Substitutions in a minibinder against an Actinomycetes protein

The target is an unannotated protein from an Actinomycetes bacterium, possibly a single domain of it.

Target sequence: MEAAGGGAIVCMSSIAAQEEFAGPGSFGPMKAAMTAYASNLSQSLAPKGIRVNVVSPGPVFFEGGNWDTIKTHMEAFYDATVAKMPLKRLGQPNEVANAIAFLASPAASLITGANLVIDGGYTKRIKF

Starting binder sequence: PKVYRWDASFGDRRLRIYQYIYPEKGMTELEVRVYRKDDDKPLSVSSTAGPDGKPAFFQIIVPN

Computed backbone of the complex, before any changes:
Amino acid sequence: MEAAGGGAIVCMSSIAAQEEFAGPGSFGPMKAAMTAYASNLSQSLAPKGIRVNVVSPGPVFFEGGNWDTIKTHMEAFYDATVAKMPLKRLGQPNEVANAIAFLASPAASLITGANLVIDGGYTKRIKF
Amino acid sequence: PKVYRWDASFGDRRLRIYQYIYPEKGMTELEVRVYRKDDDKPLSVSSTAGPDGKPAFFQIIVPN
């Protein structure tokens, strides 16, 4: 990136880690550590034209994933989770991919050190 | 393993995210490849596959 005149780094926890029986706060310590890491890295890399941001997904549904298994074997828990989400649905993998692509793209040229929460409002708290 | 793919694009870039699910090992891996729009040779490849195979965190690197 340095030799090419800049770039972007997008940090993310595993989608699979987001899919287990995650309640509010289950990714809190990991998300806090990742956000602090990205914030520090964004400051040190900004002079080199490198932006550093975090994507924090919520529950994501895909065939063969943990939420697919939960829907099949624990339907009441699945339905309760959906009912708690303001958008009334789990995310799709392409929606996570789109957020990653946006933060990596020139459309996000002034965005660095940020944490983009893409969870359909699941966490219900203001994140700064 | 079961393999799932997601795609996203912007400008002259394409991102391809692979997820590999290994049911017998109880584990999953993520791999993100960044391409120029019309080139199948990736500009970067990022993966959560560590020595222990347990992903927790990874960086997706997109050079200009």

All structures here are modeled, and every effect on binding is a prediction drawn from them rather than a measurement.

What does Q59I do? Gln59, in the binder's fifth strand, rests against the target's Ile9 and hydrogen-bonds to its Tyr37. Predicted binding is about the same, so the starting design remains the incumbent, the best so far. Isoleucine only grazes target Ile9, Val10 and Cys11, and the pose shifts, bringing binder Phe10 against target Phe102 and Ala107. Either the hydrogen bond matters little or the rearrangement offsets its loss.

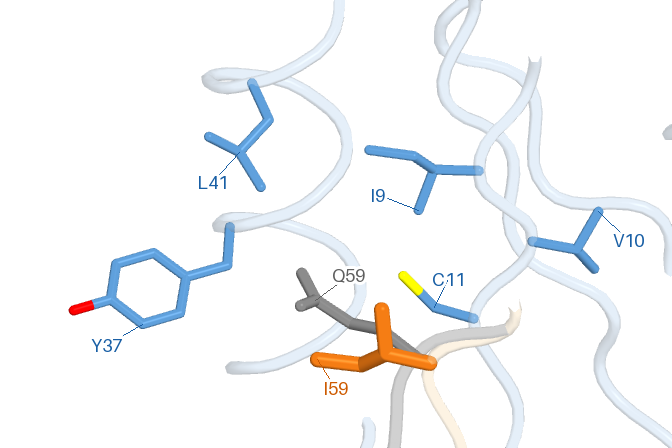
Q59I beside target Ile9, Val10, Cys11 and Tyr37, with the old side chain gray, the new one orange and target residues blue. Here and below, any dashes link polar atoms that lie close in one sampled model; the discussion ignores those that don't recur across predictions.

How does L15V fare? Leu15, in the binder's second strand, touches Ala101 on a target helix. Computed binding goes up sharply, and this design becomes the incumbent. Valine contacts target Ala97 and Ile100 as well as Ala101, and binder Phe10 again moves toward Phe102 and Ala107. A short, branched side chain probably fits this shallow nonpolar surface more snugly than leucine does.

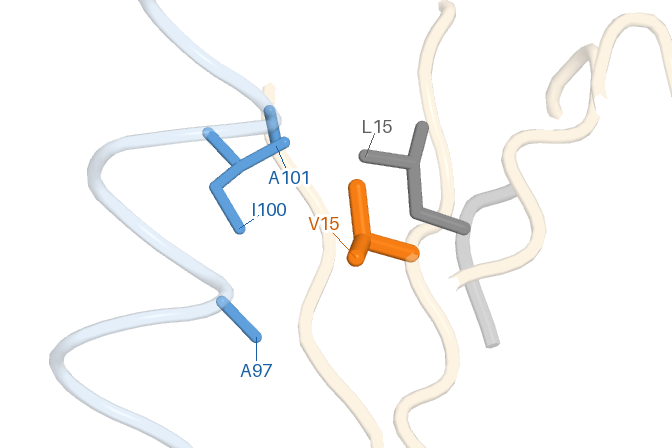
L15V with target Ala97, Ile100 and Ala101.

With Val15 in place, what comes of R13Y? The binder's Arg13, also in the second strand, lies along target Ala101 and Ser105 and hydrogen-bonds to the backbone of Ala104. The variant is far inferior by the score and is dropped. Tyrosine touches target Ala104, Ser105 and Pro106 but makes no hydrogen bond. Arginine's long, flexible side chain seems better suited to reaching the backbone at the end of this helix.

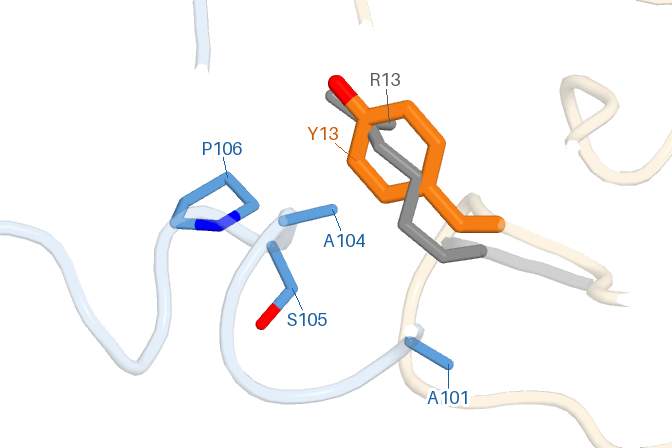
R13Y with target Ala101, Ala104, Ser105 and Pro106.

What happens when F10Y is paired with R13Q? Phe10, in the binder's first strand, sits against target Ala101, Phe102 and Ala107, while Arg13 bonds to the Ala104 backbone. Predicted binding is much weaker, and neither substitution is kept. Tyr10 preserves the ring's contacts and adds target Ser105, but Gln13 touches only Ser105. A new salt bridge from binder Lys2 to target Glu63 does not compensate. The missing arginine is the likelier cause, though the added hydroxyl could contribute.

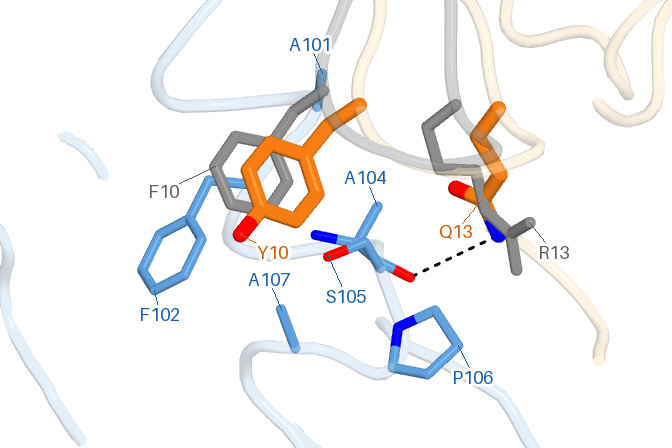
F10Y and R13Q with target Ala101, Phe102, Ala104, Ser105 and Ala107.

What about F10Q, which puts an amide where the binder's ring meets target Ala101, Phe102 and Ala107? Computed binding goes down, leaving the incumbent in place. Glutamine still reaches Ala101 and Phe102 but loses Ala107, and a new hydrogen bond from binder Gln19 to the backbone of target Glu63 does not make up the difference. A narrow polar side chain probably covers this nonpolar patch less well.

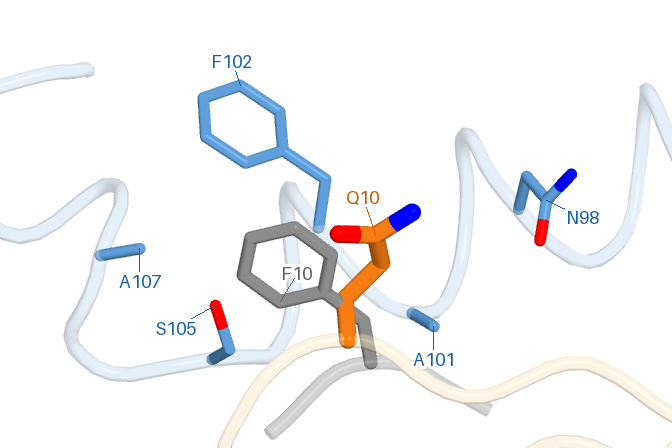
F10Q with target Ala101, Phe102 and Ala107.

How do R13K and I17D work together? Binder Arg13 bonds to the target's Ala104 backbone, and Ile17, further along the same strand, leans on target Ala97. The pair is far inferior by the score and is set aside. Lysine keeps the positive charge but touches only target Ser105, without the hydrogen bond. Aspartate leaves Ala97 and merely brushes Pro93. Both losing the bond and placing a charge near a nonpolar surface could be costly, and this step cannot separate them.

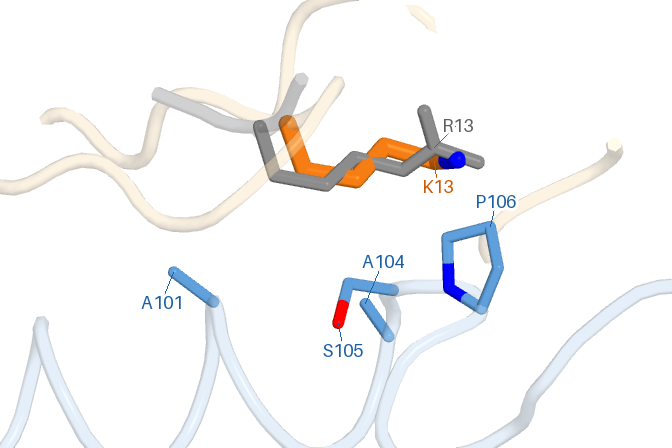
R13K with target Ala101, Ala104 and Ser105.

What follows from W6M with F10W? In the binder's first strand, Trp6 contacts target Phe62 and Pro93, and Phe10 contacts Ala101, Phe102 and Ala107. Computed binding goes down steeply, so the incumbent stands. The pose shifts, with Met6 now against target Ala97 and Asn98 and Trp10 against Ala104, Ser105 and Pro106. Neither position retains its former partners, which suggests that the original rings help seat this strand, although either substitution might drive the movement.

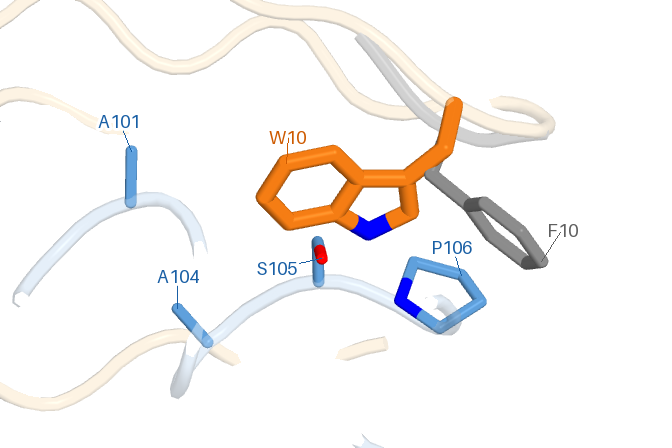
F10W with target Ala101, Ala104, Ser105 and Pro106, the old binder laid onto the new pose.

What does F10L make of the binder's contact with target Ala101, Phe102 and Ala107? Predicted binding is weaker, and Phe10 stays. Like glutamine, leucine holds Ala101 and Phe102 but falls short of Ala107. Being nonpolar is apparently not enough here, and the reach and flat face of the ring probably matter too.

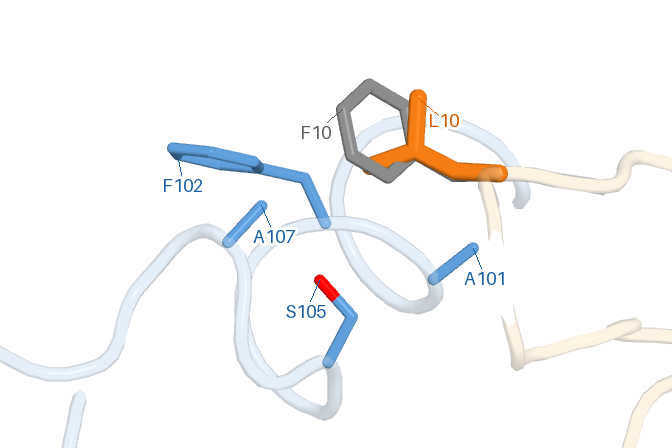
F10L with target Ala101, Phe102 and Ala107.

What is the effect of I60V? Ile60, in the binder's fifth strand, forms a backbone hydrogen bond with Val10 of a target strand, while its side chain meets target Met12 and Ile100. By the score, the variant is inferior, and it is not adopted. The backbone bond survives, but both side-chain contacts disappear. Valine, one carbon shorter, likely leaves a gap between the target's strand and helix.

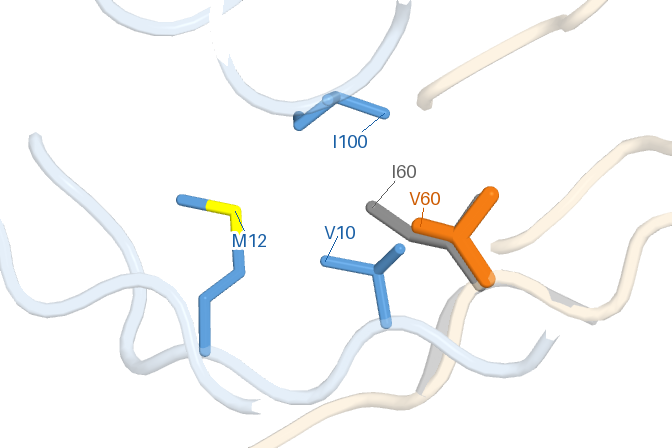
I60V with target Val10, Met12 and Ile100.

How does R13Y behave alongside V15I? Binder Arg13 bonds to the backbone of target Ala104, and Val15 nestles against Ala97, Ile100 and Ala101. Predicted binding is far weaker, and the incumbent is unchanged. The modeled placement is too uncertain for contacts to be read. R13Y was already very costly alone, so this says little about isoleucine at position 15.

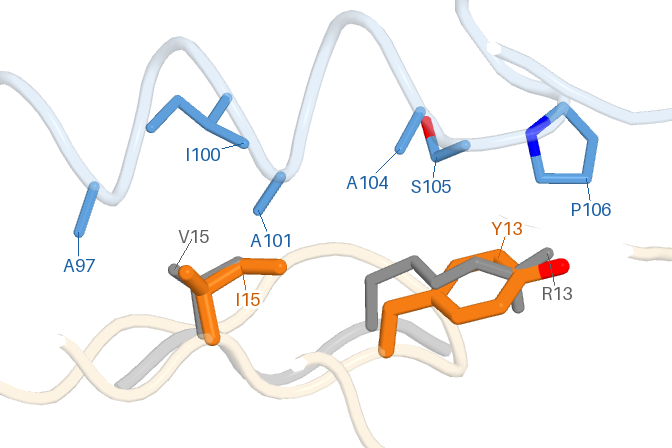
V15I and R13Y with target Ala97, Ile100, Ala101, Ala104 and Ser105.

Where does combining I21Q with Q59W lead? Ile21, in the binder's second strand, touches Gly64 in a target loop, and Gln59 hydrogen-bonds to target Tyr37. Computed binding hardly moves, and the incumbent is retained. Tryptophan spreads over target Ile9, Cys11, Met34, Tyr37 and Ala38, while binder Phe57 loses Tyr37 and Gln21 only skims target Glu63 and Gly64. There is evidently room for a large ring at position 59, but any gain may be canceled by the losses.

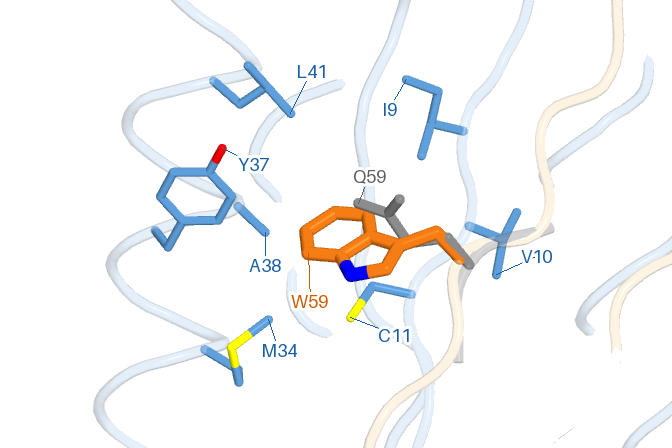
Q59W with target Ile9, Cys11, Met34, Tyr37 and Ala38.

And R13Y together with Q59I? Both binder residues being replaced make hydrogen bonds, Arg13 to the target's Ala104 backbone and Gln59 to its Tyr37. This combination is far inferior by the score and goes no further. Tyr13 touches only target Ser105, and Ile59 makes glancing contact with Ile9, Val10 and Cys11. Since Q59I was neutral in the starting design and R13Y was damaging alone, the tyrosine probably accounts for most of the drop.

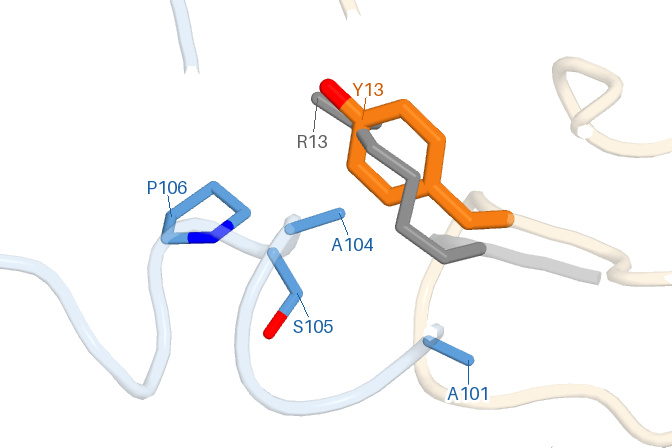
R13Y with target Ala101, Ala104 and Ser105.

Does P55D make a difference? Pro55 lies in a binder loop and has no steady contact with the target. Predicted binding is essentially unchanged, so proline stays. Aspartate comes only faintly into contact with target Ala17. A position this loosely engaged plausibly has little to gain or lose.

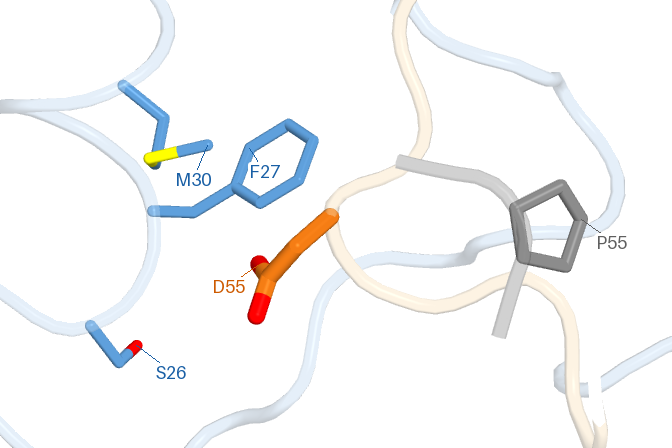
P55D with target Ser26, Phe27 and Met30, the old binder laid onto the new pose.

What does A8G bring? The methyl group of Ala8, in the binder's first strand, presses against Ala97 and Asn98 of the target helix. Computed binding goes up, and the design takes over as incumbent, carrying both Val15 and Gly8. Glycine itself hardly meets the target, but binder Ser9 gains a backbone hydrogen bond to target Asn98, and binder Ala56 pairs its backbone with that of target Ser14. Removing the methyl may let the strand settle closer to the helix.

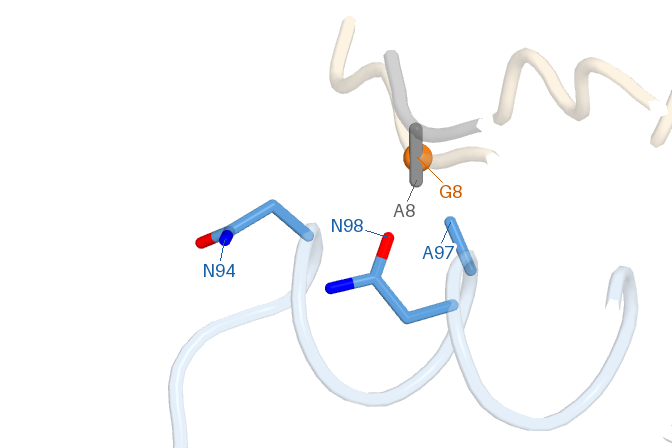
A8G with target Asn94, Ala97 and Asn98.

What results from F10P plus Q19N? Binder Phe10 covers target Ala101, Phe102 and Ala107, and Gln19, in the second strand, lies against target Phe62. Predicted binding is much weaker, and both are discarded. No reliable pose emerges, so contacts cannot explain the result. Proline removes the aromatic ring and a backbone hydrogen-bond donor, which could disrupt the strand, but the shorter Asn19 may share the blame.

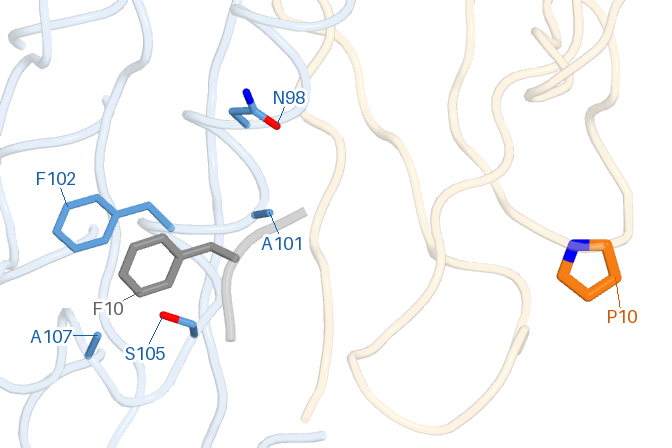
F10P with target Ala101, Phe102 and Ala107, the variant laid onto the earlier design's pose.

How does the fifth strand take I60F and I61N? Binder Ile60 pairs with the backbone of target Val10 and touches Met12 and Ile100, while Ile61 contacts target Ile9. Computed binding goes down, and the incumbent holds. Phenylalanine keeps the same interactions and adds contact with Val10, whereas Asn61 trades Ile9 for target Met1. The cost might come from crowding by the ring or from asparagine, which is polar and less suited to a strand.

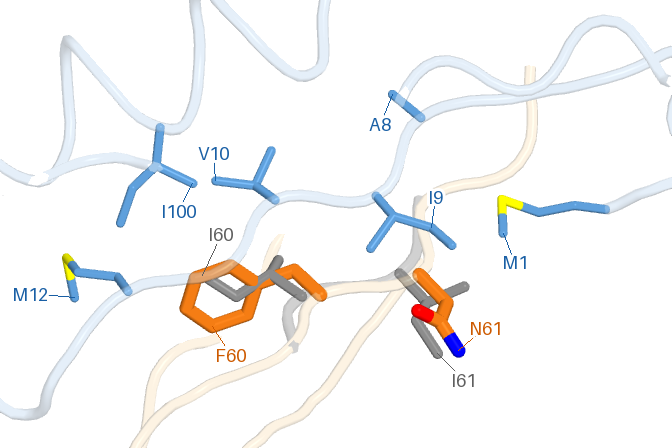
I60F and I61N with target Met1, Ile9, Val10, Met12 and Ile100.

What do S9T and Q59A do jointly? The backbone of binder Ser9 bonds to target Asn98, and Gln59 touches target Ile9 and bonds to Tyr37. The variant is inferior by the score and is not carried forward. Threonine preserves the backbone bond, while alanine loses Tyr37 and scarcely reaches the target strand. Isoleucine and tryptophan lacked the Tyr37 bond in steps that came out level, so alanine may simply be too small, though an effect of Thr9 cannot be excluded.

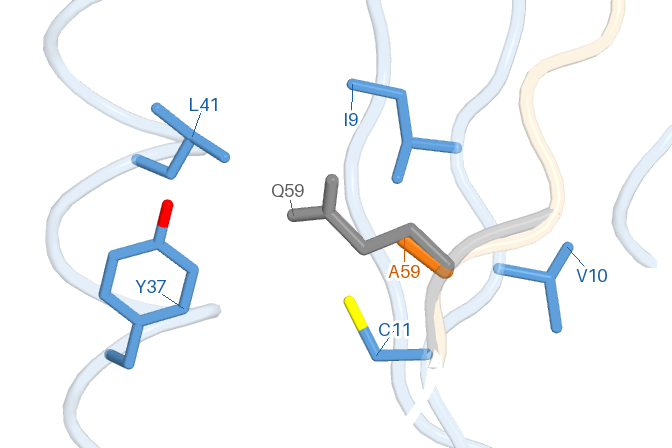
Q59A with target Ile9, Val10, Cys11 and Tyr37.

What is the outcome of I21K with F58L? Binder Ile21 now only brushes target Gly64, while Phe58, in the fifth strand, lies against target Met12 and pairs with its backbone. Predicted binding is stronger, making this the new incumbent. Lysine hydrogen-bonds to the backbone of Gly64, leucine retains both interactions with Met12, and binder Ile60 gains contact with target Val10. The lysine's bond is a plausible reason, but so is a better fit for the smaller leucine, and neither substitution is tested alone.

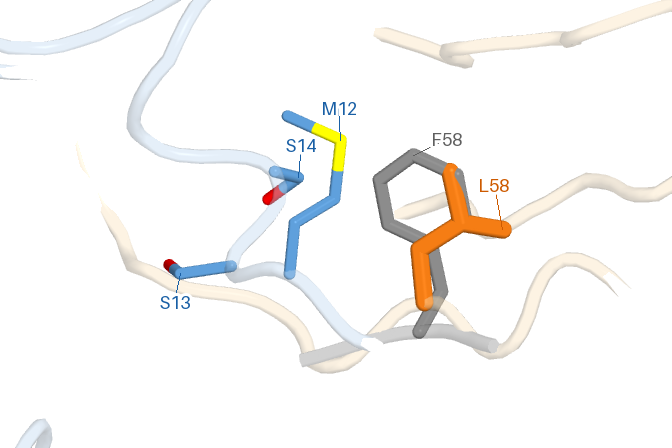
F58L with target Met12, Ser13 and Ser14.

That design is the best overall. It carries A8G, L15V, I21K and F58L, its modeled interface is confident, and its predicted binding is far stronger than that of the starting design.

Final binder sequence: PKVYRWDGSFGDRRVRIYQYKYPEKGMTELEVRVYRKDDDKPLSVSSTAGPDGKPAFLQIIVPN

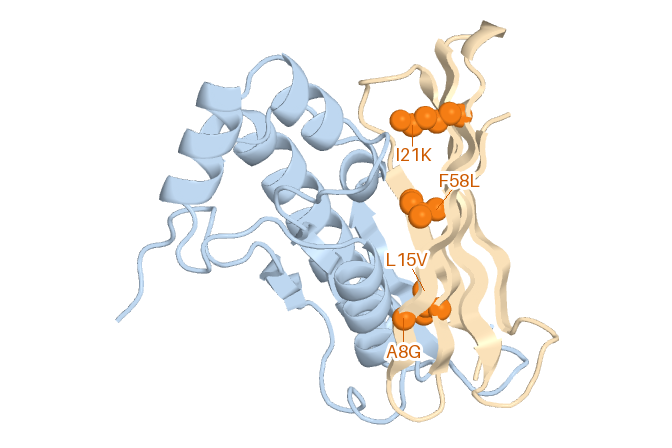
The final complex, with the target pale blue, the binder pale orange and the side chains that differ from the start shown as orange spheres.

The predictions favor a binder that pairs one strand with the target's strand and lays others across the neighboring helix. Binder Leu58, Ile60 and Val62 make backbone bonds to target Met12, Val10 and Ala8, and Phe57 covers target Cys11, Met34 and Tyr37. Position 60 needs enough nonpolar length to reach target Met12 and Ile100, which isoleucine supplies and valine does not. Position 59 is more forgiving, though alanine is doubtful.

Against the helix, the models prefer small binder residues where the fit is close: valine at 15 and glycine at 8. They also favor phenylalanine at 10, spanning target Ala101, Phe102 and Ala107, and arginine at 13, bonded to the Ala104 backbone. Lysine at 21 and leucine at 58 are supported only as a pair. Above all, avoid replacing Arg13, since every variant without it has much weaker predicted binding. Avoid smaller side chains at 10 as well, and be wary of aspartate at 17, asparagine at 61 and giving up Trp6, though these appear only in combinations.